# Tuning a minibinder against TsaB, mutation by mutation

The target is TsaB from Bacillota, a subunit of the complex that adds a threonylcarbamoyl group to tRNA.

Target sequence: MNILAIDTTSTGLSIALVKGEESHYFTKEIGKSGHSATLMPQIDDMLKSHGVSVQNLDAVAVNVGPGSFTGIRIGVSAMTAIAFATGAKRIAVTSFDLIAHQRGEILAAVDAGHGNLYLAKCRNGKVLETSFCEASDAAKISGAVFTTLNDVGQTLAEVVKEKAQNGEYVNVFEPFYMRKSQAEREKDEV

The site spans two helical stretches, Met40 to Lys48 and Thr70 to Thr86, plus loops at Gly31 to Ala37 and Val54 to Gln55. A 64-residue minibinder meets it with two helices.

Starting binder: MSREEEEEEMEELLEHMKRQYKILYRYFKANEDKQSPGDFEKFLEKVMELLEALFEERLEEEEE

A model of the two together, with the target as the first chain:
Amino acid sequence: MNILAIDTTSTGLSIALVKGEESHYFTKEIGKSGHSATLMPQIDDMLKSHGVSVQNLDAVAVNVGPGSFTGIRIGVSAMTAIAFATGAKRIAVTSFDLIAHQRGEILAAVDAGHGNLYLAKCRNGKVLETSFCEASDAAKISGAVFTTLNDVGQTLAEVVKEKAQNGEYVNVFEPFYMRKSQAEREKDEV
Amino acid sequence: MSREEEEEEMEELLEHMKRQYKILYRYFKANEDKQSPGDFEKFLEKVMELLEALFEERLEEEEE
């Protein structure tokens, strides 16, 4: 089974290729000229370097968020285009799936900009509950986990391989933006 | 930044966007036997969304 996976939701680029029992991955911090300028060349190089033709992709996977709005759109649109081109199945991964992978009980956090946080209570790799945290409340939080246990590319490969083994496919990549309005927060506090 | 420098940066961005499209189109052509009617239009729609997002990312990087 051949799976191509990407994560473009933060300041770096991660690409993973699951090729049968093997996994190959790459994480790169991207400067101002961005992973945006080289995304498809890097995907193409990953496939060529490991002898996987695009005709032999069984699935494509992408981190649907939360994270950078523009970063999510880049990843989702690219992998959806490849899925339409190839007929590959689709595997959705979230930022919280990656952070929680191989961890016990944690409060996972993703930078939501302007000091805000996207939060998730996680246990044994599962997301139990998610919330949006405004900057003023974020200053009060301690012990949040912002990073994967291992390399992001490695973690991405492991999570998508597991989802494929469990038959966890989606028909459509739906961006996970995780913003709650003030009205929604007030209603939830009743 | 001078007008000439802005024009050179825009030309580089356009070349990078063209390169992204060319790779994706090659993937589409390589798999024509696996596609359904309407898949090209759906594919192209997502390619255009990608290119738009790449352009927006470039603009965000210029803001301080």
């Amino acid at each position: 089974m051949n799976i191509l996976a990407i994560d473009t939701t933060s300041t770096g680029l991660s690409i993973a290729l699951v090729k049968g029992e093997e996994s190959h991955y790459f994480t790169k911090e991207i400067g101002k000229s961005g992973h945006s300028a080289t995304l498809m060349p890097q995907i193409d190089d990953m496939l060529k370097s490991h002898g996987v033709s695009v005709q032999n992709l069984d699935a494509v996977a992408v981190n649907v968020g939360p994270g950078s709005f523009t970063g999510i759109r880049i990843g989702v649109s690219a992998m959806t285009a490849i899925a339409f081109a190839t007929g590959a199945k689709r595997i959705a991964v979230t930022s919280f799936d990656l952070i929680a992978h191989q961890r016990g009980e944690i409060l996972a956090a993703v930078d939501a900009g302007h000091g805000n946080l996207y939060l998730a209570k996680c246990r044994n790799g599962k997301v139990l509950e998610t919330s949006f945290c405004e900057a003023s409340d974020a200053a009060k939080i301690s012990g949040a986990v912002f990073t994967t246990l291992n390399d992001v590319g490695q973690t991405l490969a492991e999570v998508v391989k597991e989802k494929a083994q469990n038959g966890e496919y989606v028909n459509v990549f739906e961006p996970f933006y995780m913003r709650k309005s003030q009205a929604e927060r007030e209603k939830d506090e009743v | 930044m001078s007008r000439e420098e802005e024009e050179e940066e825009m030309e580089e961005l356009l070349e990078h966007m063209k390169r992204q499209y060319k790779i994706l189109y090659r993937y589409f052509k390589a798999n024509e036997d696996k596609q359904s009617p309407g898949d090209f239009e759906k594919f192209l729609e997502k390619v255009m969304e990608l290119l738009e997002a790449l352009f927006e990312e470039r603009l965000e990087e210029e803001e301080e």

All structures and binding effects here are computed, not measured. Every mutation is in the binder, and each step is compared with the current lead, initially the starting design.

## Step 1: p.Glu56Gln

Is p.Glu56Gln enhancing, neutral or detrimental for affinity?

Prediction: Neutral. In the binder's second helix, Glu56 forms a salt bridge with target Arg73. Uncharged glutamine rests against target Thr70 instead, so the bridge seems dispensable.

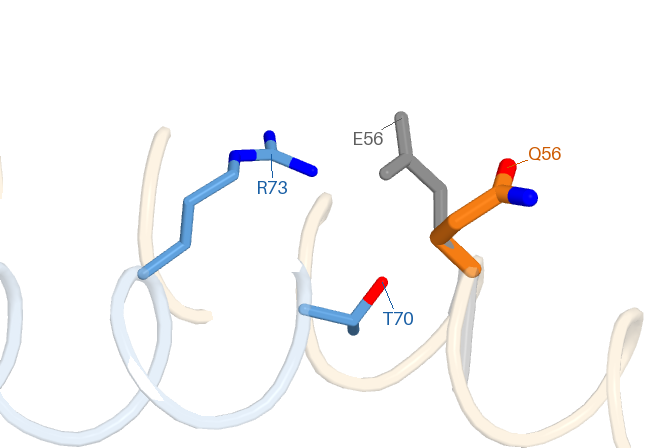
p.Glu56Gln near Thr70 and Arg73, with the old side chain gray, the new one orange and target residues blue. Only one of the repeated predictions is pictured each time, with dashes for its possible hydrogen bonds; only those that persist from model to model count as bonds in the text.

## Step 2: p.Glu61His

Weaker or stronger: the binder with p.Glu61His?

Prediction: Neither. Near the end of the second helix, both side chains touch target Lys32. Histidine adds a hydrogen bond to its backbone, without evident benefit.

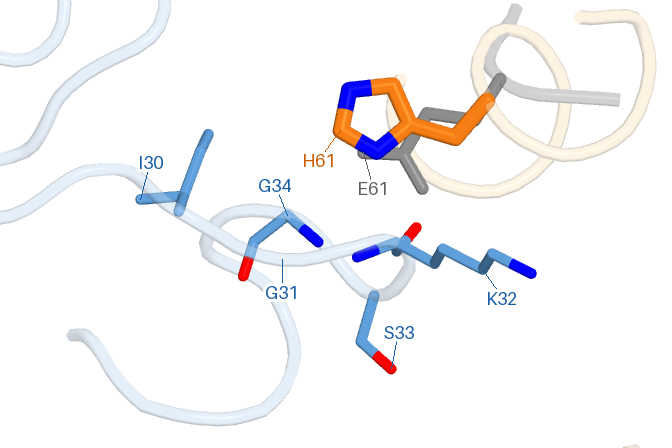
p.Glu61His beside target residues Ile30 to Gly34.

## Step 3: p.Glu52Asp

Does p.Glu52Asp impair binding?

Prediction: No, binding is left intact. Glu52, in the second helix, only grazes target Arg73. The shorter aspartate forms a salt bridge with it, yet brings no advantage.

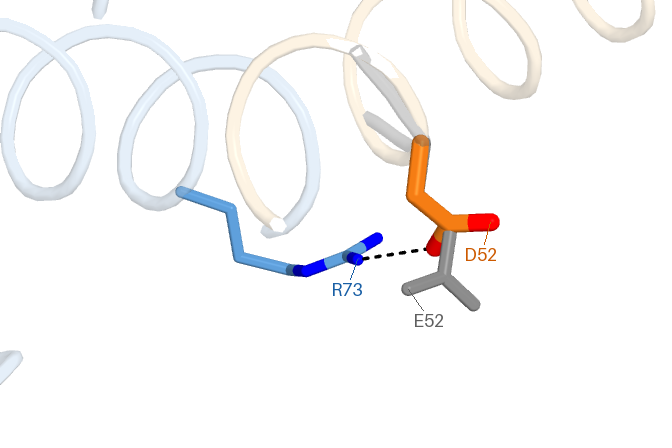
p.Glu52Asp beside target Arg73.

## Step 4: p.Gln20Val

Can p.Gln20Val be regarded as beneficial?

Prediction: No, it is strongly detrimental. From the first helix, Gln20 hydrogen-bonds to the backbone of target Ser36, Ala37 and Met40. The variant cannot be placed reliably, so any explanation is tentative: valine branches close to the backbone and may suit this helical position poorly.

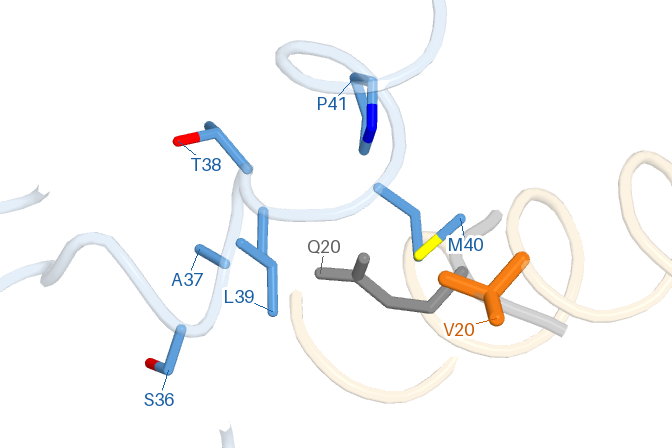
p.Gln20Val laid onto the earlier pose, near target Ser36 to Pro41.

## Step 5: p.Lys46Tyr

Does p.Lys46Tyr improve binding?

Prediction: No, it is neither better nor worse. From the second helix, tyrosine covers target Thr80, Ala81 and Phe84 as lysine does, suggesting that carbon surface matters more here than charge.

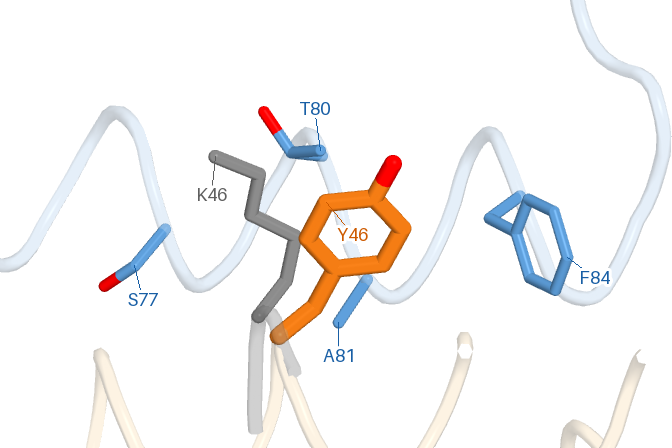
p.Lys46Tyr against target Thr80, Ala81 and Phe84.

## Step 6: p.Gln20Tyr + p.Asp33Lys + p.Lys34Arg

How would you classify this combination's effect on affinity?

Prediction: Neutral. Tyr20 still reaches the target backbone, now at His35, Ser36 and Leu39, so a large residue can fit. Binder position 33 makes no lasting contact either way, while Arg34 moves its hydrogen bond from the backbone of target Gln55 to that of Phe84.

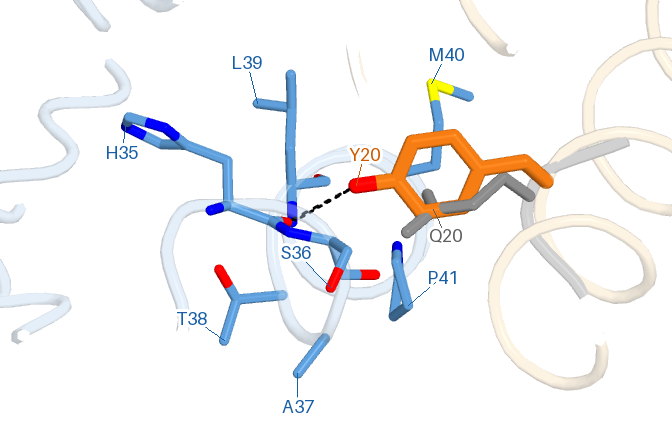
p.Gln20Tyr near target His35 to Pro41.

## Step 7: p.Tyr27Phe + p.Lys46Ile + p.Glu52Asn

Is the binder weaker or stronger with these mutations?

Prediction: Neither. In the first helix, Phe27 lacks tyrosine's hydrogen bond to target Asp44 but keeps Met40, Val54 and Ile82 and adds Leu47. Ile46 retains lysine's partners, and Asn52 only brushes target Arg73. The hydroxyl appears optional.

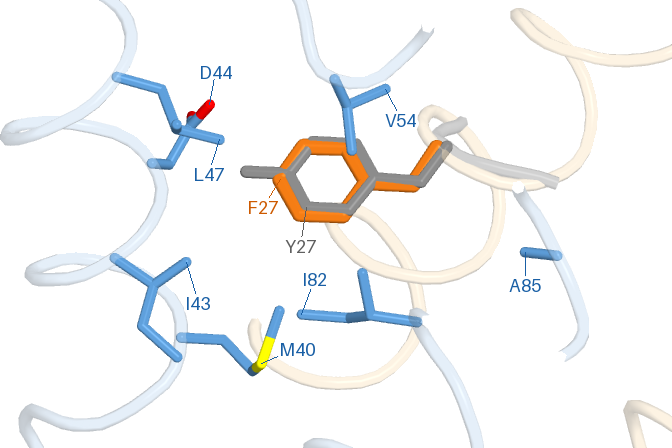
p.Tyr27Phe among target Met40, Asp44, Leu47, Val54 and Ile82.

## Step 8: p.Arg19Glu

Does p.Arg19Glu impair binding?

Prediction: No, binding holds. Both side chains lean from the first helix onto target Pro41, which is uncharged and seemingly indifferent to the charge reversal.

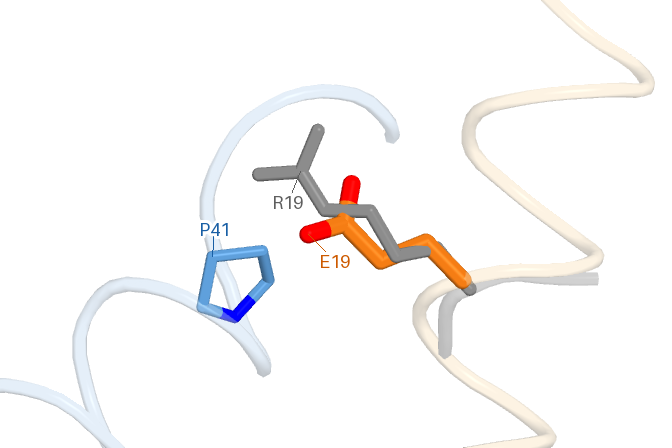
p.Arg19Glu beside target Pro41.

## Step 9: p.Gln35His

Can p.Gln35His be regarded as beneficial?

Prediction: Yes, it is beneficial. In the loop between the binder's helices, histidine keeps glutamine's hydrogen bond to the backbone of target Ala85 and also lies against Phe84 and Ala85. Its ring plausibly supplies both polarity and packing. This variant becomes the current lead.

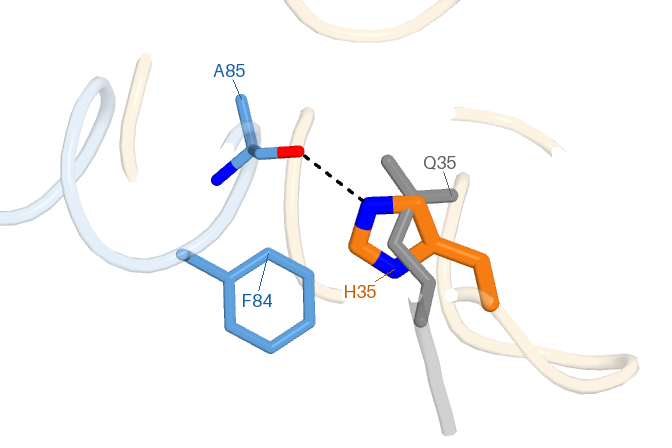
p.Gln35His against target Phe84 and Ala85.

## Step 10: p.His16Ala + p.His35Met + p.Phe43Met

Does this variant represent an improvement in binding?

Prediction: No, a large regression, with no trustworthy pose. In the lead, binder His16 touches target Ser36 and Ala37, while binder His35 and Phe43 cover Phe84 and Ala85. All these rings disappear together, so the blame cannot be apportioned.

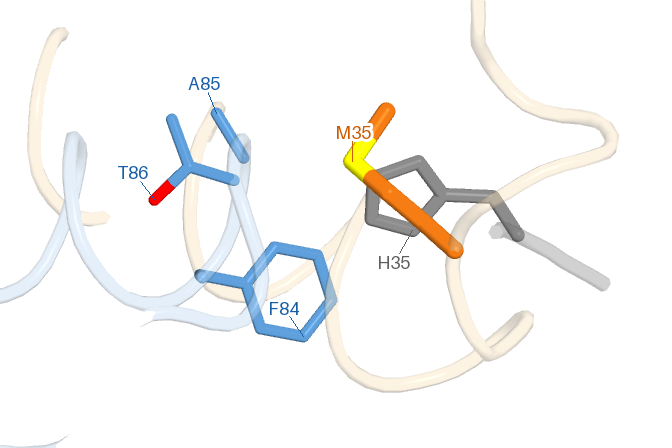
p.His35Met laid onto the earlier pose, near target Phe84, Ala85 and Thr86.

## Step 11: p.Tyr27Ala + p.Leu50Val + p.Leu54Gly

Is this combination enhancing, neutral or detrimental for affinity?

Prediction: Detrimental. Ala27 keeps only target Val54 from tyrosine's broad footprint. In the second helix, Val50 loses target Ile74 and Ala78, and Gly54 loses target His35 and Ile74. The combined loss of packing probably hurts, and glycine may also loosen the helix.

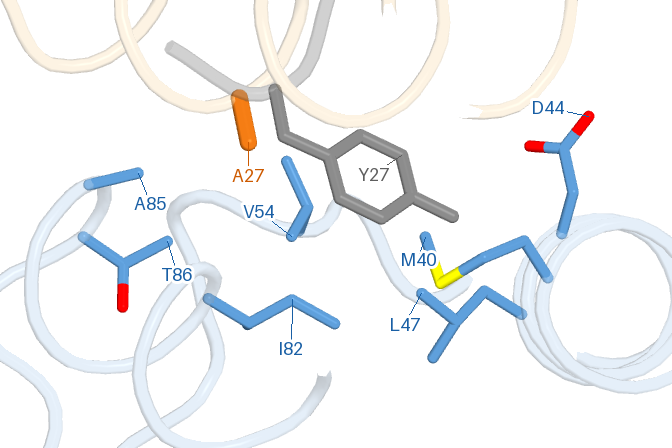
p.Tyr27Ala among target Met40, Asp44, Leu47, Val54 and Ile82.

## Step 12: p.Arg19Glu + p.Glu60Arg + p.Glu64Gln

Weaker or stronger: the binder with these mutations?

Prediction: Neither. Glu19 now just skims target Pro41, Arg60 gives up glutamate's hydrogen bond to target Thr70, and the binder's last residue has no stable partner before or after. These positions look peripheral.

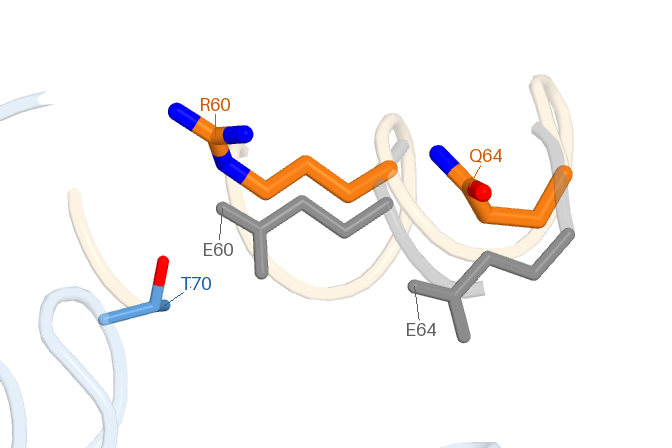
p.Glu60Arg and p.Glu64Gln, with target Thr70.

## Step 13: p.Ile23Phe + p.Leu24Val + p.Lys42Ile

Do these mutations impair binding?

Prediction: Yes, binding is impaired. In the first helix, Phe23 keeps target Met40, Pro41 and Asp44, but the shorter Val24 no longer reaches Ile82. Ile42 touches target Phe84 as lysine does. Elsewhere, binder Leu50 loses target Ile74. The fit may be disturbed, though no culprit is isolated.

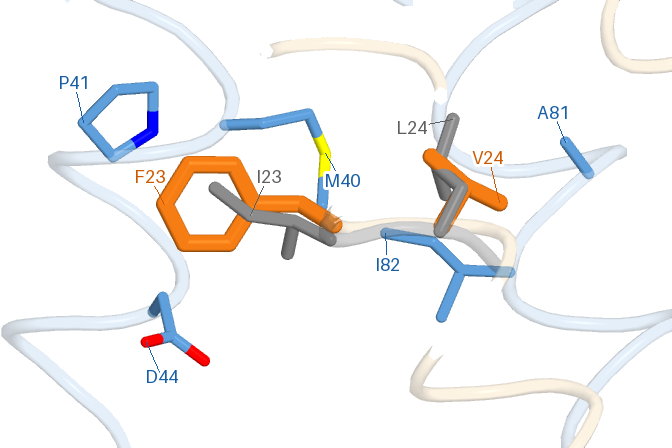
p.Ile23Phe and p.Leu24Val near target Met40, Pro41, Asp44, Ala81 and Ile82.

## Step 14: p.His35Val

Can p.His35Val be regarded as beneficial?

Prediction: No, it is strongly detrimental, and the binder's placement becomes uncertain. Valine's side chain cannot hydrogen-bond to the backbone of target Ala85 as glutamine and histidine can. Methionine shares that limitation, which may have contributed in step 10.

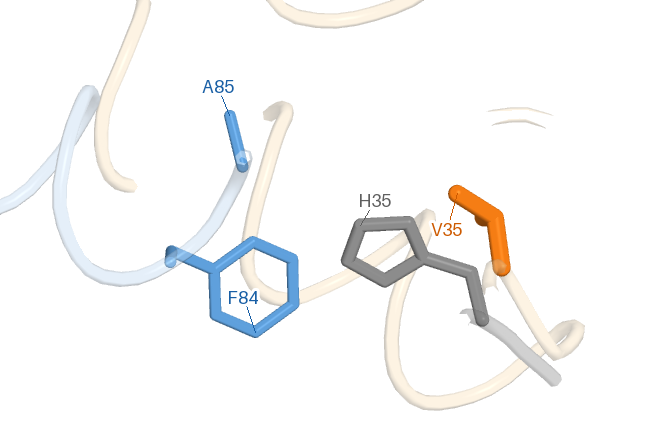
p.His35Val laid onto the earlier pose, near target Phe84 and Ala85.

## Step 15: p.Gln20Ser + p.Lys46Leu + p.Glu61Leu

Does this variant represent an improvement in binding?

Prediction: Yes, an improvement. Ser20 still touches target Met40 but drops glutamine's hydrogen bonds, so their loss alone is unlikely to explain valine's failure. Leu46 offers a nonpolar side chain to target Thr80, Ala81 and Phe84. Leu61 brushes target Gly31 to Gly34, where glutamate grazes only Lys32. Binder His16 also gains a hydrogen bond to target Ser36. No single mutation can be credited, and all carry forward into the current lead.

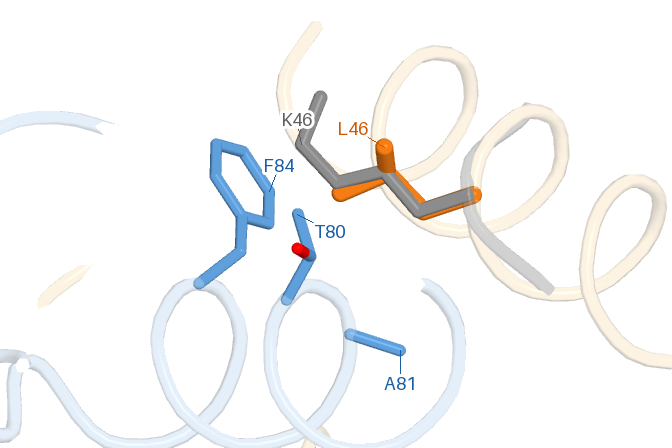
p.Lys46Leu against target Thr80, Ala81 and Phe84.

## Step 16: p.Tyr27Val + p.Asn31Leu + p.Leu61Asn

How would you classify this combination's effect on affinity?

Prediction: Neutral, so the lead stays. Val27 loses target Asp44 and Ile82 but keeps Val54. A helical turn away, Leu31 adds target Val54 to asparagine's partners, Gln55 and Thr86, perhaps compensating. Asn61 hydrogen-bonds to the backbone of target Lys32. An aromatic residue at 27 thus seems unnecessary in this setting.

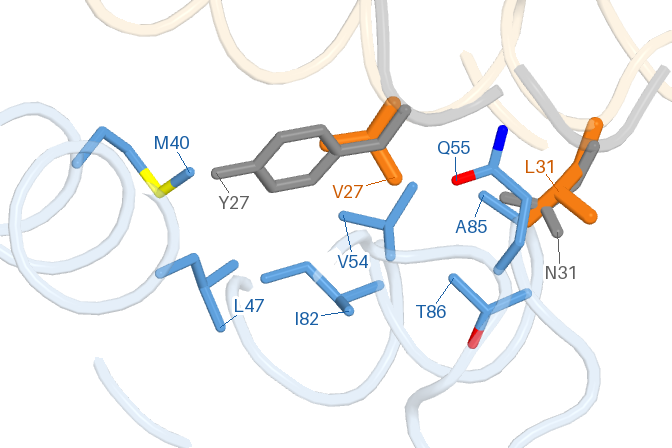
p.Tyr27Val and p.Asn31Leu near target Val54, Gln55, Ile82 and Thr86.

## What TsaB wants from a binder

The best design comes from step 15 and carries p.Gln20Ser + p.Gln35His + p.Lys46Leu + p.Glu61Leu. It has a confidently modelled interface and is predicted to bind better than the starting design.

Final binder: MSREEEEEEMEELLEHMKRSYKILYRYFKANEDKHSPGDFEKFLELVMELLEALFEERLELEEE

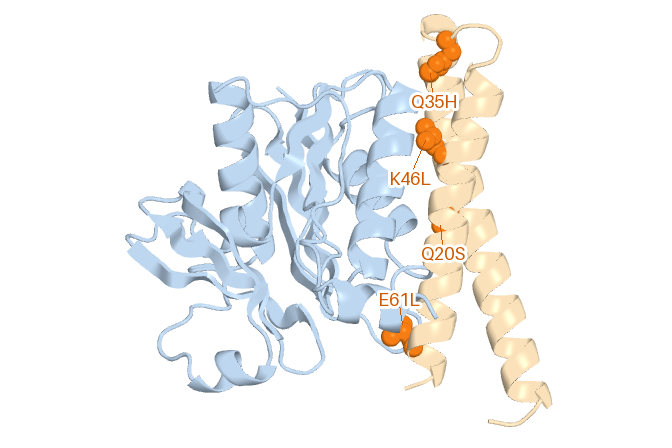
The final complex, with the target pale blue, the binder pale orange and side chains that differ from the start as orange spheres.

The predictions favor histidine at binder position 35, where it can hydrogen-bond to the backbone of target Ala85 and pack against Phe84. They also favor keeping a nonpolar core: binder Ile23 and Leu24 on target Met40, Phe43 on Phe84 and Ala85, and Leu50 and Leu54 on Ile74. The evidence for that core, and for retaining binder His16, comes only from combined mutations.

Binder position 46 accepts varied side chains with ample carbon surface. Position 20 accommodates glutamine and, alongside other changes, serine or tyrosine. Position 27 tolerates phenylalanine or valine in the combinations tried. Charge changes at 19, 56, 60 and 61 make little predicted difference in most settings, and a salt bridge to target Arg73 appears optional.

The predictions argue against valine at binder positions 20 and 35, and against shrinking several core side chains at once.